The target is a YlbF family regulator from Methanomicrobiales.

Target sequence: MENQSTSQNDLKSLVKAFAHAILECEEYRTFMQCNEDLERNQEAKNLLIQYQRKQTELQWSGYDATTLDELKDLQMRVKNDETLTKFFSSQEALVDLLKRSNDRISEKIGQTFAQNRQGGCC

Starting nanobody binder, numbered sequentially along the chain: QVQLVESGGGLVQPGGRLRLSCAASGFIENLLSMQWYRQSPGTERELVAAIDADGGRTDYGDSVKGRFTISRDNAKTTVYLEMNSLKPEDTATYYCSALSSFFNYWGRGTQVTVSS

A model of the two together, with the target as the first chain:
Amino acid sequence: MENQSTSQNDLKSLVKAFAHAILECEEYRTFMQCNEDLERNQEAKNLLIQYQRKQTELQWSGYDATTLDELKDLQMRVKNDETLTKFFSSQEALVDLLKRSNDRISEKIGQTFAQNRQGGCC
Amino acid sequence: QVQLVESGGGLVQPGGRLRLSCAASGFIENLLSMQWYRQSPGTERELVAAIDADGGRTDYGDSVKGRFTISRDNAKTTVYLEMNSLKPEDTATYYCSALSSFFNYWGRGTQVTVSS
Repeated sequence: MENQSTSQNDLKSLVKAFAHAILECEEYRTFMQCNEDLERNQEAKNLLIQYQRKQTELQWSGYDATTLDELKDLQMRVKNDETLTKFFSSQEALVDLLKRSNDRISEKIGQTFAQNRQGGCC
Repeated sequence: QVQLVESGGGLVQPGGRLRLSCAASGFIENLLSMQWYRQSPGTERELVAAIDADGGRTDYGDSVKGRFTISRDNAKTTVYLEMNSLKPEDTATYYCSALSSFFNYWGRGTQVTVSS
């Protein structure tokens, strides 16, 4: 094993501690509960599938206006479904937390990976 | 909560030109495509133009091919419609639409009137 660098070991410990903190945050717990509620709600799952299929159909139809109107009707039903609305809201909150946290980590660590092409690729 | 805001509509003479703009009020996650639709009183809504987010594929309604050009700002969620050789039958409310992996977004529209 190659845990020889003190700096590398410190980074691994920090990342691990951060991941554990995320797992204990309210956003993660809420998302997991909403995801479980969706998994138990077959009607909501079926509605989501219909909505996603209609989105694909719109693209393949060349953005036909009739298909767009059907998609708008399905979207209204999705927005009025409590299970789906809670799921999407919880997902958005968690993604936002992860984005903010990732930005702060990138800021403190710097830009090292994006800047250096240690050779090879490209 | 994201809203699409159209601008650039107005009154123009036949043969004239207009440029419509559509901008999102915020970030749209996983944008797939943006479109322009139009509707005249007493008619059904019809596609004017569409542009995909990832490939530059464009689609046009038959009545506007060769006269209208859709484009987008690759740095922002902004789409444009260049309208040339305008005719009275182009008179309509023009609506911007955006399709993302999660939701469709729809503007309130901007009026284009082609008249002497």

All structures and binding outcomes here are computed, and none comes from an assay.

## Variant 1

Binder Ser33 hydrogen-bonds to and packs against target Tyr63, while Phe102 makes a backbone hydrogen bond with target Tyr51. What does p.Ser33Phe + p.Phe102Leu do?

Prediction: Computed binding goes down sharply, and no reliable pose emerges. Phenylalanine lacks serine's hydroxyl and may crowd target Tyr63, though either change could be responsible.

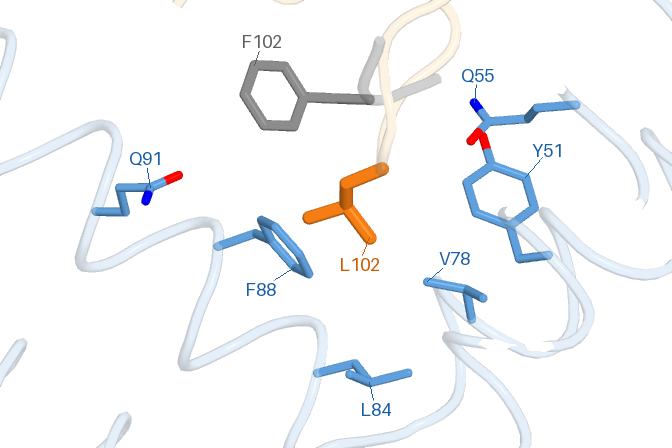
Close-up of p.Phe102Leu near target Tyr51 and Phe88, with the old side chain gray, the new one orange and target residues blue. Each close-up shows one of several predicted models, with close polar atoms joined by dashes; the discussion ignores those that don't recur across predictions.

## Variant 2

Binder Ser100 makes a backbone hydrogen bond with target Gln55. Asn104 makes such bonds with target Tyr51 and Gln75 and contacts Leu71. How does p.Ser100Thr + p.Asn104Asp fare?

Prediction: It ranks worse, and its placement is uncertain. Branching at 100 may strain the CDR3 loop, or a charge may be unwelcome beside target Leu71.

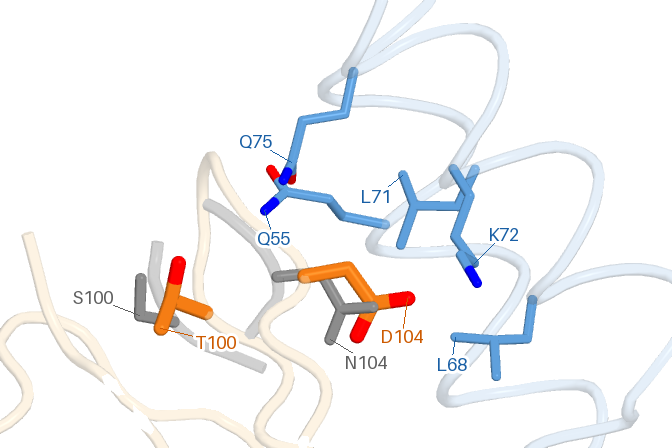
p.Ser100Thr + p.Asn104Asp laid onto the parent's pose, near target Gln55, Leu71 and Gln75.

## Variant 3

Binder Leu99 rests against target Gln55 and Gln59, and Ser101 only grazes Gln55. What follows from p.Leu99Phe + p.Ser101Tyr?

Prediction: Predicted affinity decreases greatly, with no dependable pose. The added rings may be too bulky for the space around target Gln55.

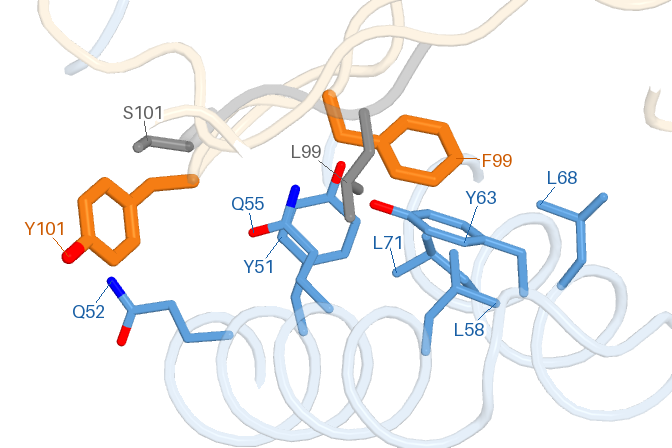
p.Leu99Phe + p.Ser101Tyr near target Tyr51, Gln55 and Leu58.

## Variant 4

Binder Ser33 and Gln35 both meet target Tyr63, while Leu99 meets target Gln55 and Gln59. What about p.Ser33Glu + p.Gln35Phe + p.Leu99Trp?

Prediction: The combination is predicted to be strongly deleterious, and the binder cannot be placed reliably. Each replacement is larger, so crowding is plausible.

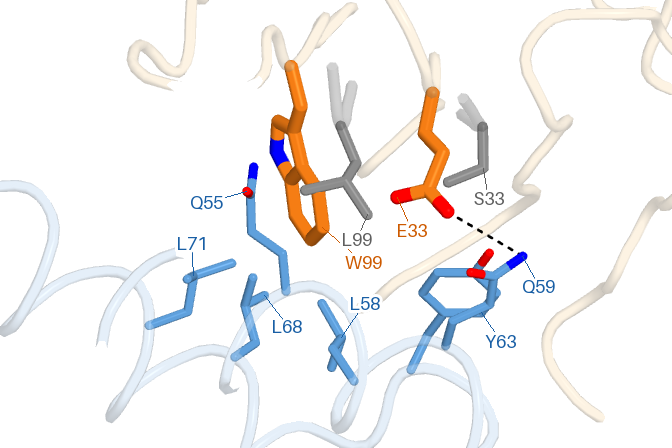
p.Ser33Glu and p.Leu99Trp near target Gln55, Gln59 and Tyr63.

## Variant 5

Binder Gln35 lies against target Tyr63, and Phe102 has its backbone bond with target Tyr51. How does p.Gln35Tyr + p.Phe102Leu compare with the parent sequence?

Prediction: It ranks far worse, without a trustworthy pose. A ring at 35 may not fit, or losing the ring at 102, as in variant 1, may be costly.

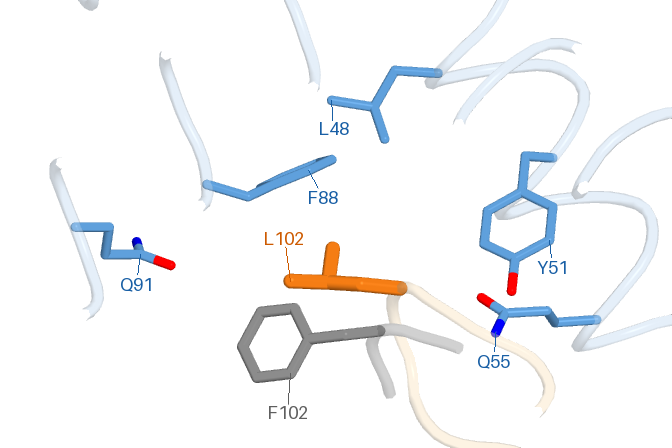
p.Phe102Leu near target Tyr51, Phe88 and Gln91.

## Variant 6

Binder Arg57 has no stable target contact, whereas Asn104 engages target Tyr51, Leu71 and Gln75. What is the effect of p.Arg57Ser + p.Asn104Ser?

Prediction: Predicted binding is reduced and the pose is uncertain. Position 104 is the likelier cause, since serine offers target Leu71 little surface.

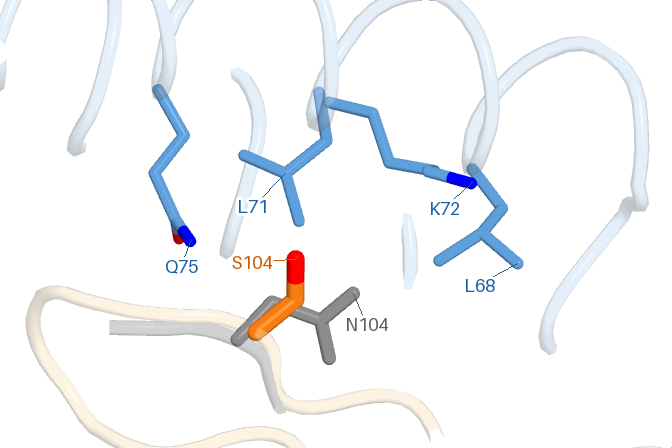
p.Asn104Ser laid onto the parent's pose, near target Leu71 and Gln75.

## Variant 7

Binder Ala53 and Gly55 make no lasting target contact, and Asn104 sits against target Leu71. What does p.Ala53Leu + p.Gly55Ser + p.Asn104Ile do?

Prediction: Predicted binding is essentially unchanged, so the starting design remains the parent sequence. Ile104 keeps asparagine's contacts, while Leu53 and Ser55 form none. Binder Gln1 and Phe27 reach target Glu92, but Arg45 loses its salt bridge with target Asp69 and packing around Tyr63 loosens. Gains and losses may cancel.

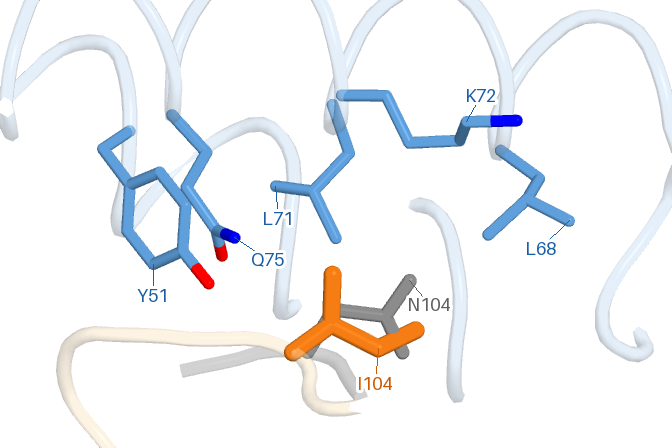
p.Asn104Ile near target Leu68, Leu71 and Gln75.

## Variant 8

Binder Phe102 bonds through the backbone with target Tyr51, and Phe103 packs against target Gln75, Lys79 and Phe88. How does p.Phe102Ile + p.Phe103Glu fare?

Prediction: Computed binding goes down steeply, leaving no credible pose. Glutamate could in principle pair with target Lys79, but that probably cannot repay the lost aromatic surface.

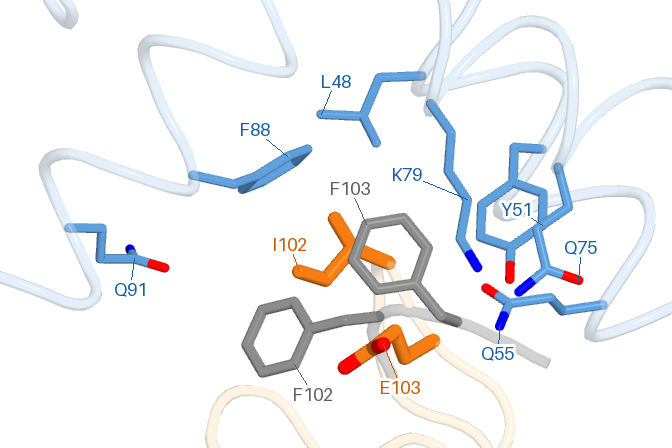
p.Phe102Ile + p.Phe103Glu near target Tyr51, Lys79 and Phe88.

## Variant 9

Binder Ile28 lacks a stable target contact, while Asn104 meets target Tyr51, Leu71 and Gln75. What follows from p.Ile28Thr + p.Asn104Ile?

Prediction: Predicted affinity increases, and this becomes the parent sequence. Thr28 packs against target Glu92. Ile104 keeps target Leu71 and Gln75 but drops the Tyr51 bond, and binder Glu29 loses its salt bridge with target Lys99. Isoleucine plausibly suits the nonpolar Leu71, but it also appears in neutral variant 7, so neither change earns sole credit.

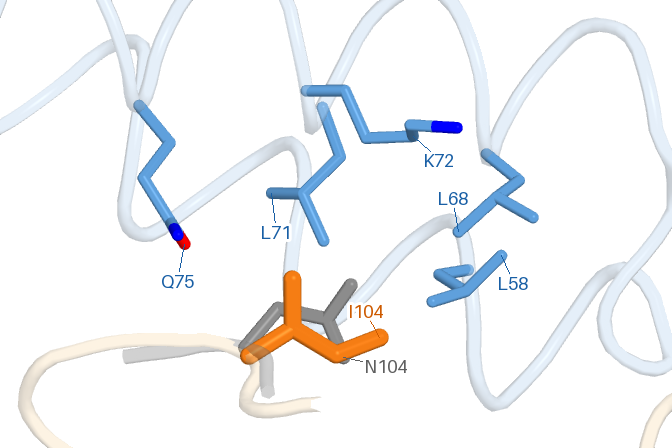
p.Asn104Ile near target Leu58, Leu71 and Gln75.

## Variant 10

Binder Glu29 and Gly55 now hold no steady target contact, and Leu32 brushes target Gln59. What about p.Glu29Gly + p.Leu32Lys + p.Gly55Ser?

Prediction: It ranks better and is carried forward. Lys32 lightly touches target Gln55 and Gln59, while Gly29 and Ser55 stay uninvolved. Lysine may suit these polar neighbours better than leucine, but such faint contacts do not explain the gain.

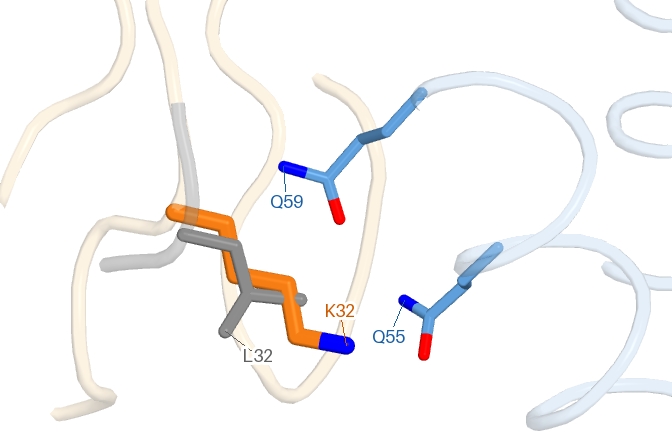
p.Leu32Lys near target Gln55 and Gln59.

## Variant 11

In the current parent, binder Thr28 hydrogen-bonds to target Glu92, Asp52 grazes target Gln59, and Ile104 contacts target Leu71 and Gln75. What does p.Thr28Val + p.Asp52Ser + p.Ile104Ser do?

Prediction: Predicted binding is reduced. Val28 packs against target Glu92 and Val95 without the hydrogen bond, and Ser52 makes no stable contact. Ser104 keeps the backbone bond with target Gln75 but loses Leu71, supporting the idea from variant 6 that serine is too small here.

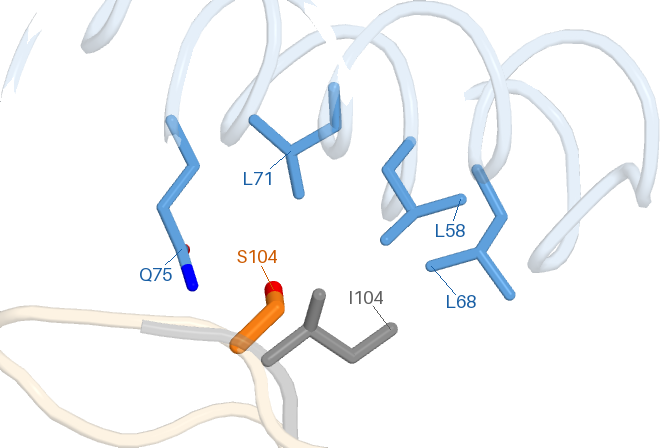
p.Ile104Ser near target Leu68, Leu71 and Gln75.

## Variant 12

Binder Arg57 skims target Gln59. Phe102 has its backbone bond with target Tyr51 and packs against Phe88, Gln91 and Glu92. How does p.Arg57Ser + p.Phe102Tyr compare?

Prediction: The pair is predicted to be neutral and is not kept. Ser57 loses touch with the target. Tyr102 preserves the packing and adds a backbone bond with target Gln55, while binder Ser100 loses its own. Either ring seems acceptable at 102.

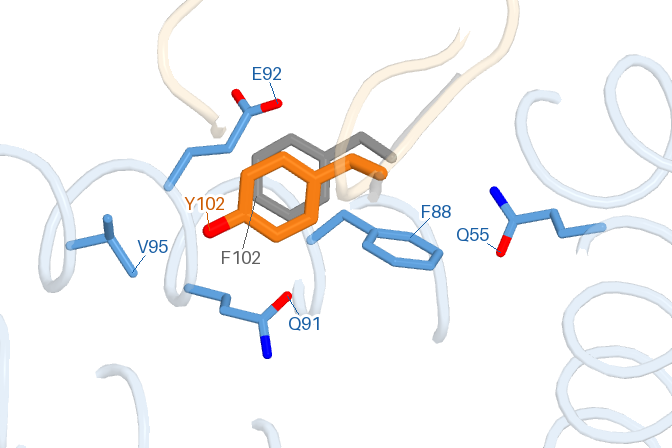
p.Phe102Tyr near target Gln55, Phe88, Gln91 and Glu92.

## Variant 13

Binder Asp54 has no lasting target contact, and Phe103 lies against target Tyr51, Gln75, Val78 and Lys79. What is the effect of p.Asp54Arg + p.Phe103Tyr?

Prediction: Computed binding goes up, giving a new parent sequence. Tyr103 packs against target Gln75, Lys79 and Phe88, and binder Ser33 regains packing with target Tyr63. A hydroxyl-bearing ring may suit this partly polar patch. Arg54 makes no stable contact, but its charge reversal could contribute.

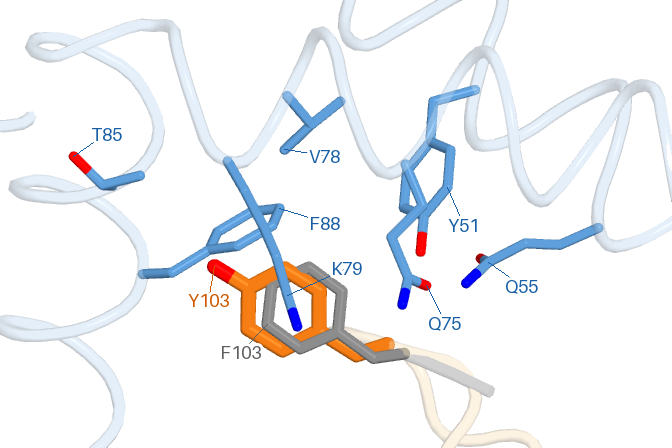
p.Phe103Tyr near target Gln75, Lys79 and Phe88.

## Variant 14

Binder Arg57 just reaches target Gln59, and Leu99 packs against target Gln55 and Gln59. How does p.Arg57Thr + p.Leu99Thr fare?

Prediction: Predicted affinity decreases. Thr57 has no stable contact, Thr99 only brushes target Leu58, and binder Ser100 loses its bond with target Gln55. Since variant 12 tolerates losing Arg57, the shorter side chain at 99 is the likelier cause.

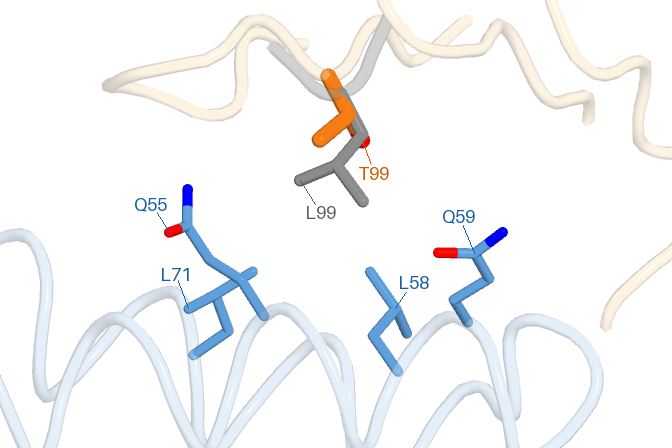
p.Leu99Thr near target Gln55, Leu58 and Gln59.

## Variant 15

Binder Ala50 packs against target Tyr63, Asp59 grazes that same residue, and Tyr105 grazes target Glu92. What follows from p.Ala50Arg + p.Asp59Asn + p.Tyr105Gly?

Prediction: It ranks far worse, and the pose shifts. Arg50 packs against and hydrogen-bonds to target Tyr63, but binder Ser33 loses its bond there and Leu99 leaves target Gln55. Asn59 loses contact, and Gly105 brushes target Lys72. Arginine's bulk may displace the binder, or glycine may loosen CDR3.

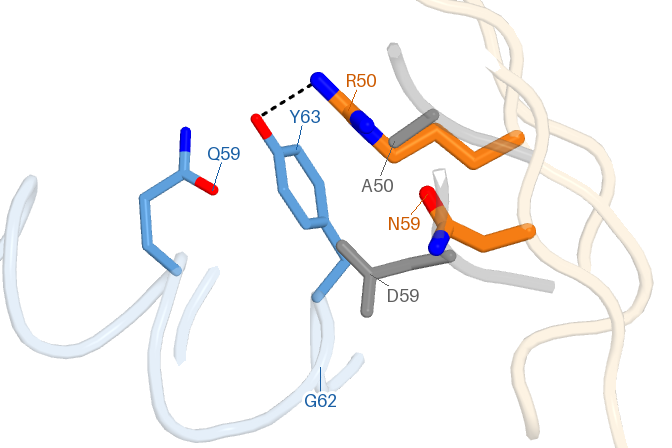
p.Ala50Arg + p.Asp59Asn near target Gln59, Gly62 and Tyr63.

## Variant 16

Binder Lys32 now hydrogen-bonds to target Gln55, and Ser33 to target Tyr63. What does p.Lys32Leu + p.Ser33Trp do?

Prediction: Predicted binding is greatly reduced, with no reliable pose. Neither new side chain can be expected to keep the old bond. Earlier parents bind in the models with Leu32, so tryptophan crowding target Tyr63 is the stronger suspect.

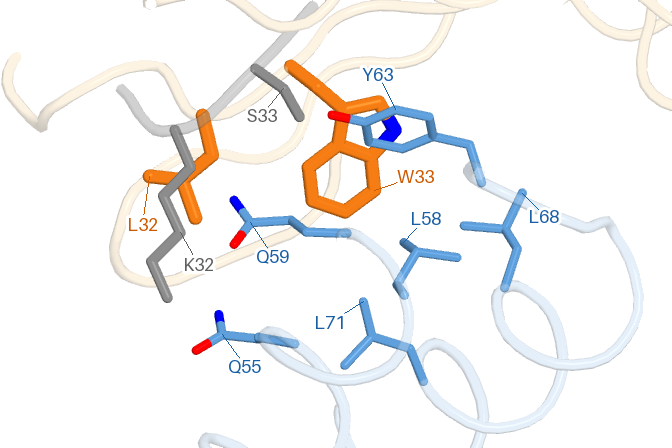
p.Lys32Leu + p.Ser33Trp near target Gln55, Gln59 and Tyr63.

## Variant 17

Binder Leu99 and Ser100 both engage target Gln55, while Tyr103 meets target Gln75, Lys79 and Phe88. What about p.Leu99Val + p.Ser100Leu + p.Tyr103Trp?

Prediction: The set is predicted to be deleterious. Trp103 keeps tyrosine's contacts and adds target Tyr51 and Val78, but Val99 hardly reaches target Gln55 and Leu100 loses the backbone bond. The weaker hold on Gln55 may outweigh any benefit of the larger ring.

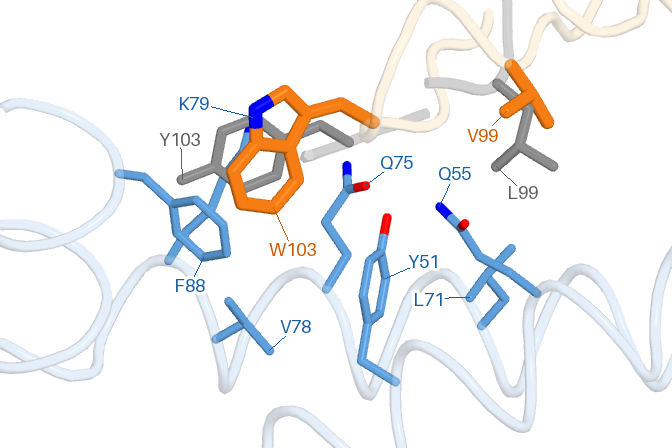
p.Leu99Val and p.Tyr103Trp near target Tyr51, Gln55, Val78 and Phe88.

## The resulting design

Variant 13 is the best overall, with a confidently modelled interface and far better predicted binding than the start. It carries p.Ile28Thr + p.Glu29Gly + p.Leu32Lys + p.Asp54Arg + p.Gly55Ser + p.Phe103Tyr + p.Asn104Ile.

Final sequence: QVQLVESGGGLVQPGGRLRLSCAASGFTGNLKSMQWYRQSPGTERELVAAIDARSGRTDYGDSVKGRFTISRDNAKTTVYLEMNSLKPEDTATYYCSALSSFYIYWGRGTQVTVSS

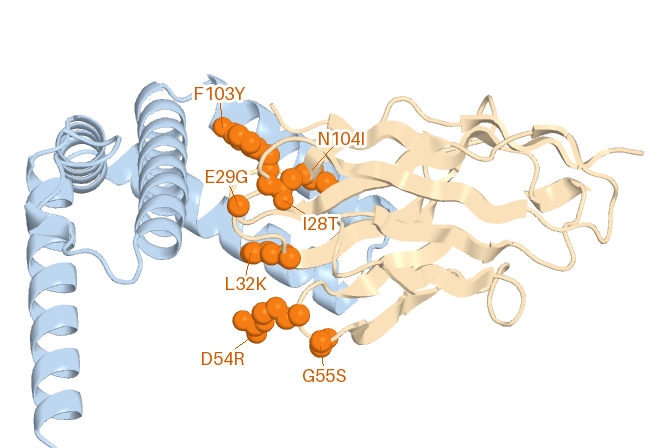
The final complex, with the target pale blue, the binder pale orange and side chains that differ from the start as orange spheres.

## What the predictions favor

Target Tyr63, in a loop, is surrounded by binder Ser33, Gln35, Tyr37, Leu47 and Ala50. The predictions favor keeping this arrangement, with a small hydrogen-bonding residue at 33, glutamine at 35 and a small side chain at 50.

On the target's helices, Gln55 and Gln59 favor leucine at binder 99, with Ser100 and Lys32 hydrogen-bonding to Gln55. The surface around target Phe88 favors rings on the binder: phenylalanine or tyrosine at 102, and tyrosine at 103. Target Leu71 suits a side chain large enough to reach it, such as binder Ile104, while Trp106 covers target Leu68.

Since the changes always come in groups, single-position lessons remain inferences. The predictions argue against enlarging binder positions 33, 35 or 50, replacing Leu99 with shorter or aromatic residues, altering Ser100, removing the rings at 102 and 103, and putting serine or aspartate at 104.